# Nanobody substitutions against a bacterial DM2 domain-containing protein

Target sequence: MATKKKTAGRKKSAKKTAKRPAARKKAAKKATKKSSGKKRAPNPAFMRPLQPSAKLAAVIGNSPMPRTQVISKLWAYIKRNGLQDAKNRRAINADEKLRPLFNNRSQVTMFDLAKIANQNLS

Starting nanobody (VHH): QVQLVESGGGLVQVGGSLRLSCVVSGSYSLFYIMGWYRQAPGKRREMVADIMFGGSPNYAGSVKGRFTISRDNAKKTSYLQMNNVKPEDTGVYYCRLETENSYWGQGTQVTVSS

Co-folded model of the target and the binder:
């Protein structure tokens, strides 16, 4: 321990900048990113932010977001407002915000919602 | 192409437990229902349990409190935990993925013996 202190600090202190450990730590995190195989990244199409239409934005907001977030926000809205039909869990009843999105239909299926969401994203 | 493969069936004693798995491959809508159905010899195929995207499970009255459906979205896998099994639980168990279409697995046999 004591022997290290005498030798290095005076002559070559410029090379001994221990202040760069954060950069080395970041590099170490990134330098090992070479995947040994074709690691499956999430599908980029699901990660690309999409712009909600005015009708969809009235329900989930106007911020661009990935398709998976669109679907999650739609389900959250439906559950929070009790819009699943009591007799048919596959059916979604329109409230005043959903009615325009449903093209003025009072009820659609959850599978129709998949099509409606795709038609309202760009 | 969407494909479903069930596993975990077999022989189980009355009062025992068994866990069924269904692995789904291919691309499908995130608006889905994943379910388990069963068919005893000479009877119609009946719903046992299903779970929606968003985690809303539903059960047939005959299995409520004994069976639990769950889903691991990362593994694209549905599970049916069967506890306290009874002779009437014997049958072929089918996994179903419901989107705008219905997709079925080939079935896995569960036999409850005394």
């Amino acid at each position: 321990m004591a022997t290290k202190k005498k030798t290095a600090g005076r002559k070559k202190s410029a090379k001994k900048t221990a202040k760069r450990p954060a950069a080395r730590k970041k590099a170490a995190k990134k330098a090992t990113k070479k995947s040994s195989g074709k690691k499956r990244a999430p599908n980029p199409a699901f990660m690309r932010p999409l712009q909600p239409s005015a009708k969809l934005a009235a329900v989930i907001g106007n911020s661009p977001m990935p398709r998976t977030q669109v679907i999650s926000k739609l389900w959250a809205y439906i559950k929070r407002n009790g819009l699943q039909d009591a007799k048919n869990r596959r059916a979604i009843n329109a409230d005043e915000k959903l009615r325009p999105l449903f093209n003025n239909r009072s009820q659609v299926t959850m599978f129709d919602l998949a099509k409606i969401a795709n038609q309202n994203l760009s | 192409q969407v494909q479903l493969v069930e596993s975990g069936g077999g022989l189980v004693q009355v009062g025992g437990s068994l866990r069924l798995s269904c692995v789904v491959s291919g691309s499908y809508s995130l608006f889905y229902i994943m379910g388990w159905y069963r068919q005893a010899p000479g009877k119609r195929r009946e719903m046992v349990a299903d779970i929606m995207f968003g985690g809303s499970p539903n059960y047939a009255g005959s299995v409520k409190g004994r069976f639990t459906i769950s889903r691991d979205n990362a593994k694209k896998t549905s599970y049916l935990q069967m506890n306290n099994v009874k002779p009437e639980d014997t049958g072929v168990y089918y996994c179903r993925l419901e989107t705008e279409n219905s997709y079925w697995g080939q079935g896995t046999q569960v036999t409850v013996s005394s």

The site on the target, a bacterial DM2 domain-containing protein, combined a hydrophobic helical surface (Ile71, Trp75, Met110, Phe111, Leu113, Ala114) with the positive charges of Lys79 and the loop residues Arg89 and Arg90. Residues are numbered sequentially along each chain, without an antibody numbering scheme.

In the starting binder, Leu30, Phe31 and Ile33 of CDR1 and Met52 and Phe53 of CDR2 covered the hydrophobic surface. Binder Asp50 formed a salt bridge with target Arg89, and binder Glu98 formed one with target Arg90. All structures and outcomes here were computed, and none was tested by experiment.

## Design 1: Y28F + S56D + S102D

Binder Ser56 in CDR2 only grazed target Lys79 and Arg89, while Tyr28 in CDR1 and Ser102 in CDR3 had no consistent contact with the target. Replacing all three was computed to be favorable relative to the start, and this became the working design.

Asp56 formed a salt bridge with Lys79 and a backbone hydrogen bond to Arg89, although binder Gly54 lost its backbone hydrogen bond to Lys79. Phe28 and Asp102 found no partner. An acid beside two basic residues was the likeliest source of the gain, but the substitutions were not tested separately.

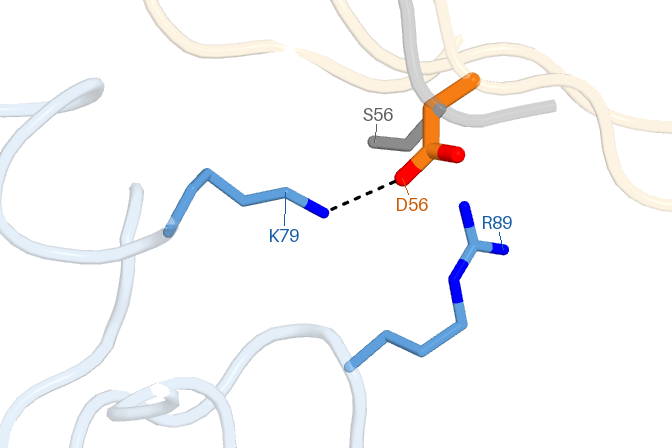
S56D beside target Lys79 and Arg89, with the old side chain in gray, the new one in orange and target residues in blue. The close-ups each come from a single predicted structure, whose polar contacts are dashed; only those that persist from model to model count as bonds in the text.

## Design 2: T99D

Binder Thr99 in CDR3 made glancing contact with target Phe111. Aspartate in its place was computed to be unfavorable and was not kept.

Asp99 met Phe111 just as lightly. Binder Glu100 gained a salt bridge to target Lys115, but binder Asp56 lost its bridge to target Lys79, and binder Phe31 came off target Met110. Those losses, or the cost of a charge near an aromatic ring, may have outweighed the new pairing.

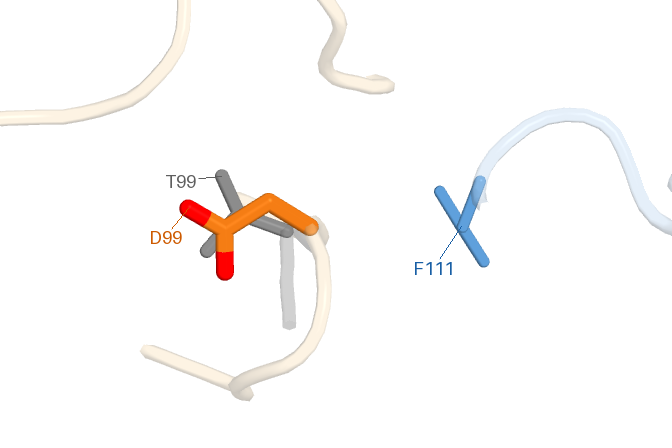
T99D near target Phe111, with the old binder overlaid on the new pose.

## Design 3: M52I

Binder Met52 in CDR2 lay against target Trp75, Arg89 and Met110. The change to isoleucine was computed to be unfavorable, so methionine stayed.

Ile52 retained Trp75 and Met110 but no longer reached Arg89, and the binder moved on the site. A long, flexible side chain probably spanned these partners more easily than a shorter, branched one.

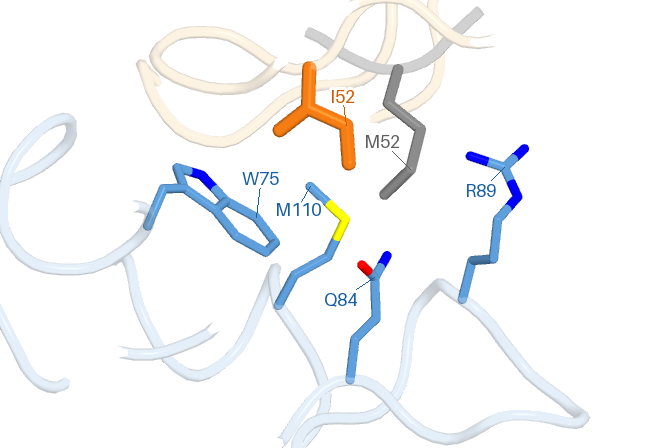
M52I among target Trp75, Gln84, Arg89 and Met110.

## Design 4: N58D

Binder Asn58 in CDR2 rested against target Arg89. Swapping its amide for an acid was computed to be about neutral, and the working design was unchanged.

Asp58 kept the contact and added a salt bridge to Arg89, while binder Phe31 lost contact with target Met110. Arg89 already had acidic binder residues nearby, so another may have gained little over remaining in water.

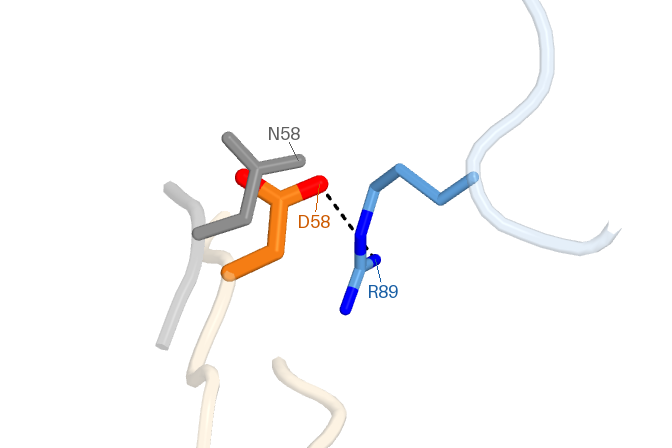
N58D next to target Arg89.

## Design 5: N58W

Binder Asn58, with its contact to target Arg89, was next replaced by tryptophan. The substitution was computed to be unfavorable and was dropped.

Trp58 also leaned on Arg89, and the binder's position changed. Aromatic rings can stack well with arginine, but this bulky one found no additional partner and may have pushed the binder into a poorer fit.

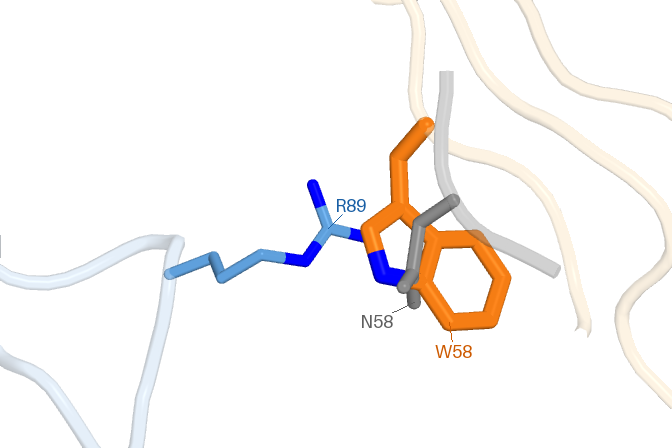
N58W next to target Arg89.

## Design 6: F53V + D56S + E100T

In CDR2, binder Phe53 contacted target Trp75 and Met110, and binder Asp56 bonded to target Lys79 and Arg89. Glu100 in CDR3 brushed target Phe111. The three substitutions together were computed to be unfavorable and were not carried forward.

Val53 kept Trp75 and added a backbone hydrogen bond to it, but lost Met110. Ser56 retained the backbone bond to Arg89 without the Lys79 salt bridge, and binder Gly54 recovered its backbone bond to Lys79. Thr100 still brushed Phe111. Reduced hydrophobic coverage and the missing charge pair could both have contributed.

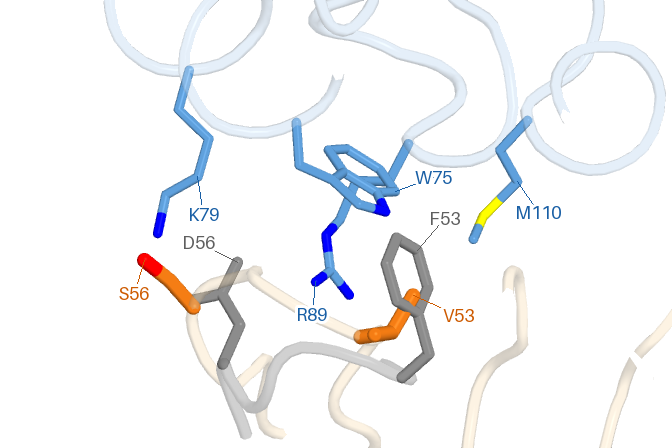
F53V + D56S with target Trp75, Lys79, Arg89 and Met110.

## Design 7: S29G + F53G + D56V

Binder Ser29 in CDR1 skimmed target Ala114. It was changed along with binder Phe53, which covered target Trp75 and Met110, and binder Asp56, which engaged target Lys79 and Arg89. The combination was computed to be strongly unfavorable and was discarded.

Gly29 had no lasting contact, Gly53 made only a backbone hydrogen bond to Trp75, and Val56 scarcely reached Lys79. Removing both the aromatic ring and the acid probably stripped CDR2 of much of its hold, and the added glycines may have loosened the loops.

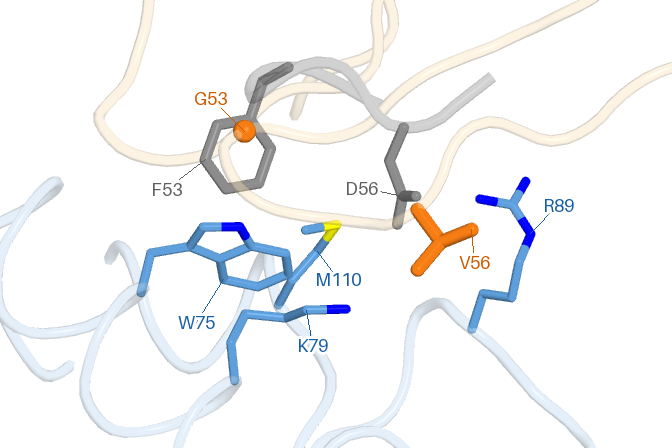
F53G + D56V with target Trp75, Lys79, Arg89 and Met110.

## Design 8: G54D

Binder Gly54 in CDR2 had no persistent target contact in the working design. Introducing aspartate was computed to be favorable, and the result became the new working design.

Asp54 lay against target Trp75 and hydrogen-bonded to it. The binder resettled, bringing its Leu30 onto target Thr68 and breaking the salt bridge between its Asp56 and target Lys79. Tryptophan has a ring NH that can donate to a carboxylate, which may explain why an acid suited this mostly hydrophobic neighbor.

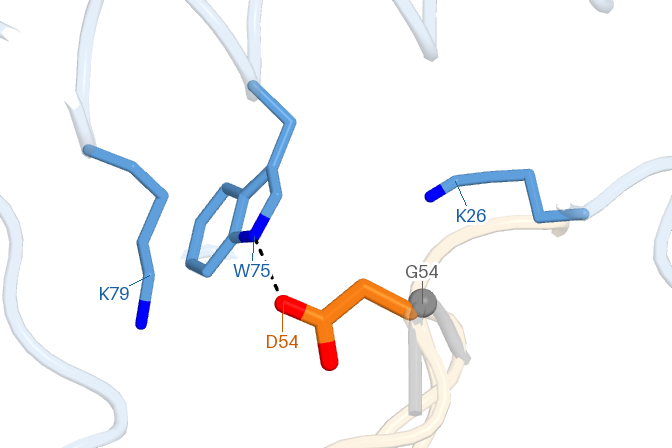
G54D with target Lys26, Trp75 and Lys79, the old binder being superposed on the new pose.

## Design 9: F28K + F53Y + D54L

Binder Phe28 had no regular partner, binder Phe53 contacted target Trp75 and Met110, and binder Asp54 hydrogen-bonded to Trp75. Changing all three was computed to be strongly unfavorable, and the working design stood.

Lys28 remained unengaged. Tyr53 lost both hydrophobic partners and only grazed target Ser72, while Leu54 touched Ser72 and Trp75 without a hydrogen bond. The binder moved, and its Ile33 left target Phe111. The tyrosine hydroxyl may have fitted poorly on the nonpolar surface, though its effect could not be separated from the other changes.

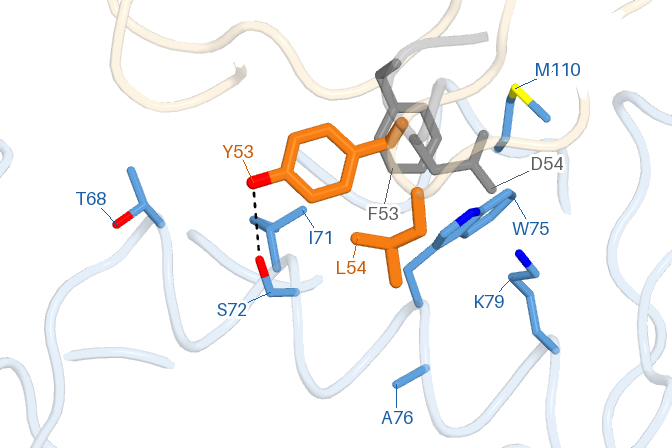
F53Y + D54L amid target residues including Ser72, Trp75, Lys79 and Met110.

## Design 10: E98Y

Binder Glu98 in CDR3 lay against target Arg90 and Phe111 and formed a salt bridge with the arginine. Tyrosine here was computed to be strongly unfavorable and was not adopted.

Tyr98 touched both residues in a displaced pose, but the salt bridge was gone. Contact alone apparently could not replace the negative charge, perhaps because binder Arg96 also placed a positive charge near Arg90.

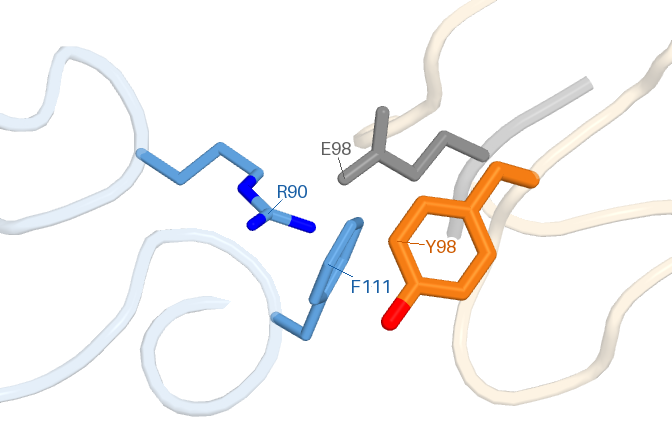
E98Y beside target Arg90 and Phe111.

## Design 11: E98Q

Binder Glu98, paired with target Arg90 and touching target Phe111, was then changed to glutamine. This was computed to be unfavorable, so glutamate was retained.

Gln98 made only faint contact with either residue. The binder moved, and its Leu30 lost target Thr68. Because glutamine is nearly the same size as glutamate but uncharged, the result suggested that charge was the important property here.

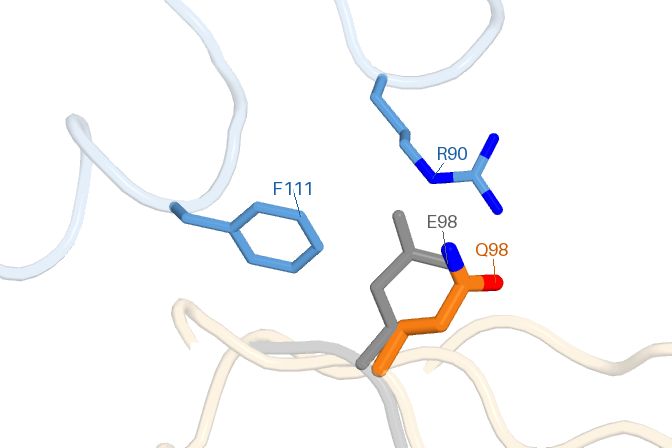
E98Q beside target Arg90 and Phe111.

## Design 12: M34E

Binder Met34 in CDR1 made no sustained contact with the target. Glutamate was computed to be neither favorable nor unfavorable, and it was not carried forward.

Glu34 did not engage the target either, although the binder's placement changed. An extra acid seemed to offer nothing against this basic target when it had no partner.

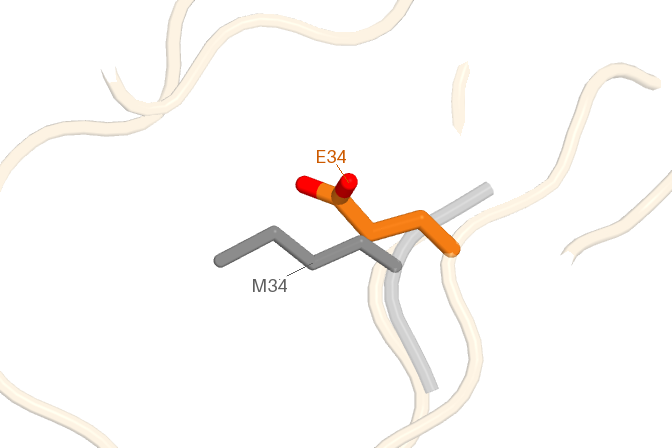
M34E, with no target residue near enough to be shown.

## Design 13: I33W

Binder Ile33 in CDR1 nestled against target Arg90, Met110 and Phe111. Enlarging it to tryptophan was computed to be unfavorable, and isoleucine stayed.

Trp33 touched the same residues plus target Arg89, but the binder adopted a different pose. The ring was probably too large for the original arrangement, so its wider reach came at the expense of the overall fit.

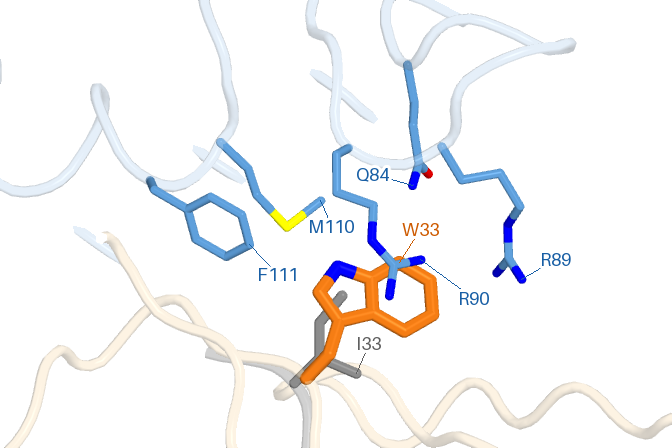
I33W among target Gln84, Arg89, Arg90, Met110 and Phe111.

## Design 14: S29K + F31L + D54A

Binder Ser29 lightly touched target Ala114, binder Phe31 contacted target Ile71, Trp75, Met110, Leu113 and Ala114, and binder Asp54 hydrogen-bonded to Trp75. This set of substitutions was computed to be unfavorable and was set aside.

Lys29 found no partner, Leu31 lost Trp75 and Met110, and Ala54 touched Trp75 without the hydrogen bond. Binder Asp56 regained its salt bridge to target Lys79, while binder Leu30 left Ile71. Thinner hydrophobic contact and the missing hydrogen bond were both plausible causes.

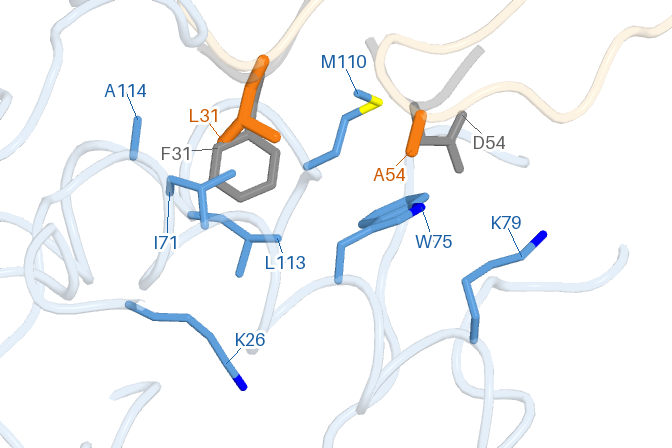
F31L + D54A with target residues including Ile71, Trp75, Lys79, Met110, Leu113 and Ala114.

## Design 15: F31I

Binder Phe31 in CDR1, seated among target Ile71, Trp75, Met110, Leu113 and Ala114, was now replaced on its own. Isoleucine was computed to be favorable and entered the working design.

Ile31 gave up Trp75 but kept the other partners, including Met110, which Leu31 had lost in Design 14. The binder adjusted its position, and its Leu30 reached target Phe46. The compact, branched side chain may have let CDR1 settle more snugly against the helices.

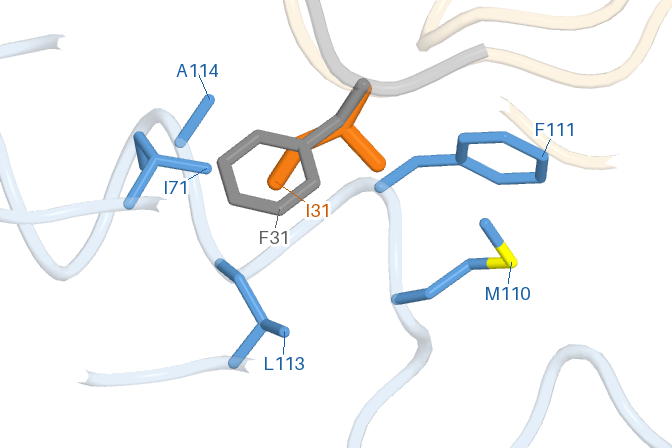
F31I among target Ile71, Met110, Phe111, Leu113 and Ala114, with the old binder overlaid on the new pose.

## Design 16: E98Y

With Ile31 in the binder, its Glu98 still formed a salt bridge with target Arg90 and touched target Phe111. Tyrosine in this background was computed to be strongly unfavorable and was again discarded.

Tyr98 contacted both residues but could not supply the charge pair. The agreement with Design 10 strengthened the inference that this position needed an acid.

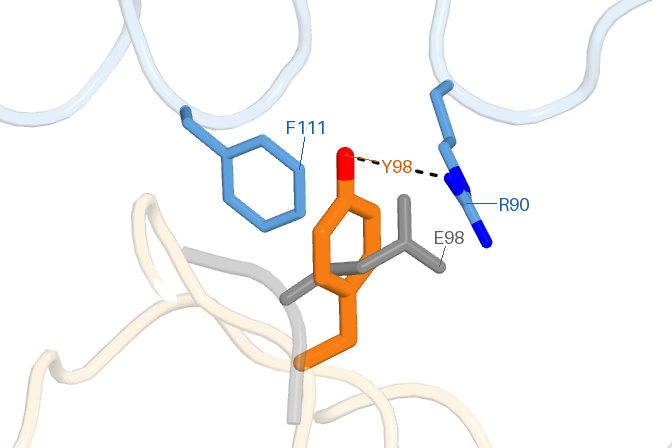
E98Y with target Arg90 and Phe111.

## Design 17: G55T

Binder Gly55, between the CDR2 aspartates at 54 and 56, had no stable target contact. Threonine was computed to be unfavorable, so glycine remained.

Thr55 just reached target Lys79. The binder moved, and its Asp54 lost both its packing and its hydrogen bond with target Trp75. Glycine may have allowed a backbone turn that positioned Asp54 and that a branched residue could not easily adopt.

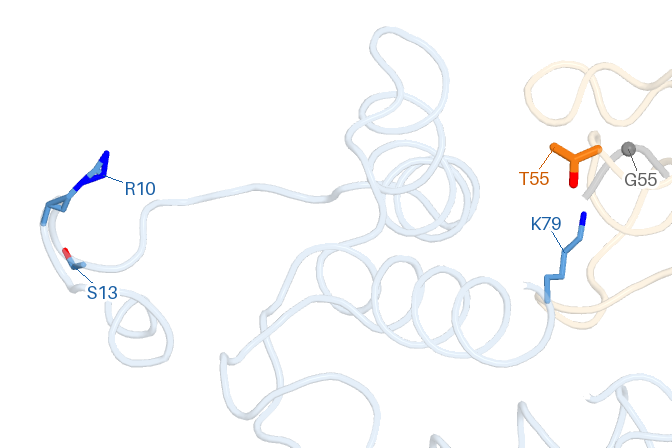
G55T with target Arg10, Ser13 and Lys79.

## Design 18: N58Y

Binder Asn58 still lay against target Arg89. Tyrosine there was computed to be roughly neutral, leaving the working design as it was.

Tyr58 kept that contact as the binder repositioned. The position thus tolerated aspartate and tyrosine but not tryptophan. Size may have set the limit, though the contacts alone did not explain the difference.

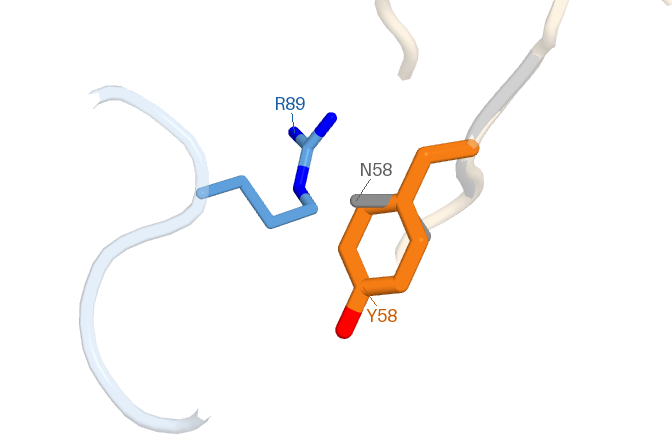
N58Y beside target Arg89, with the old binder superposed on the new pose.

## Design 19: I31V + G55R + T99H

Binder Ile31 contacted target Ile71, Met110, Leu113 and Ala114, binder Gly55 had no regular partner, and binder Thr99 grazed target Phe111. The triple substitution was computed to be strongly unfavorable and was not kept.

In the altered pose, Val31 touched only Met110 and Phe111, and Arg55 found no partner. His99 settled on Phe111, and binder Glu98 added packing against target Arg90. The retreat of position 31 from the hydrophobic patch probably hurt, as might the replacement of a flexible glycine with a positive residue near a basic surface.

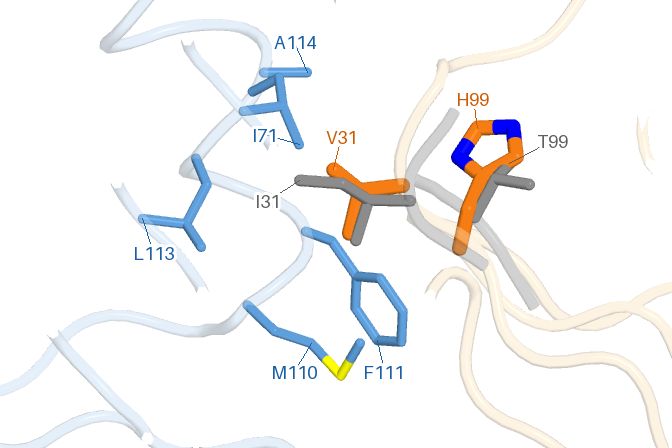
I31V + T99H with target Ile71, Met110, Phe111, Leu113 and Ala114.

## Final design: Y28F + F31I + G54D + S56D + S102D

Design 15 was the best overall, combining its own substitution with those from Designs 1 and 8. It was computed to be strongly favorable relative to the start, and its interface was predicted with confidence. In this model, binder Asp54 also formed a salt bridge with target Lys79, binder Asp56 with target Arg89, and binder Asp50 with both target Arg89 and Arg90.

Final sequence: QVQLVESGGGLVQVGGSLRLSCVVSGSFSLIYIMGWYRQAPGKRREMVADIMFDGDPNYAGSVKGRFTISRDNAKKTSYLQMNNVKPEDTGVYYCRLETENDYWGQGTQVTVSS

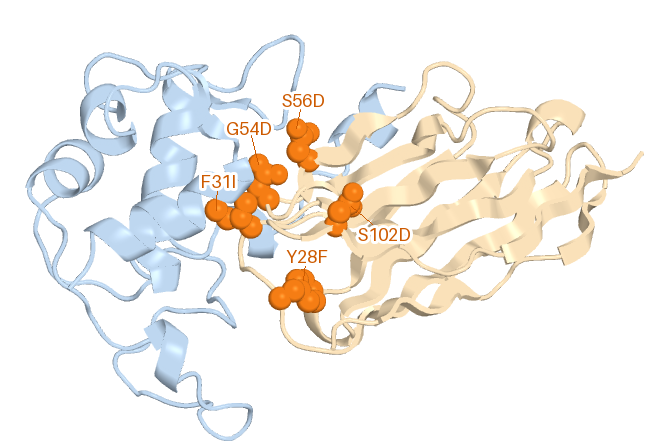
The whole final complex, with the target in pale blue, the binder in pale orange and the side chains that differ from the start as orange spheres.

## What this target wants from a binder

The predictions favored closely fitting hydrophobic side chains over the target's helices: binder Leu30, Ile31 and Ile33 in CDR1, with Met52 and Phe53 in CDR2. Shape appeared to matter more than bulk, since isoleucine was preferred to phenylalanine at 31 and to tryptophan at 33, but not to methionine at 52. Support for Phe53 came only from combined substitutions.

Around this core, they favored acids with specific partners. The clearest were binder Glu98 against target Arg90 and binder Asp54 against target Trp75 and Lys79. Binder Asp50 and Asp56 complemented target Arg89, though neither was tested alone. Acids added at binder positions 34 and 58 brought no predicted benefit, and one at 99 was unfavorable.

On the binder, the predictions argued against neutralizing Glu98, placing tryptophan at 33 or 58, and replacing Gly55, which appeared to support the interface through loop shape.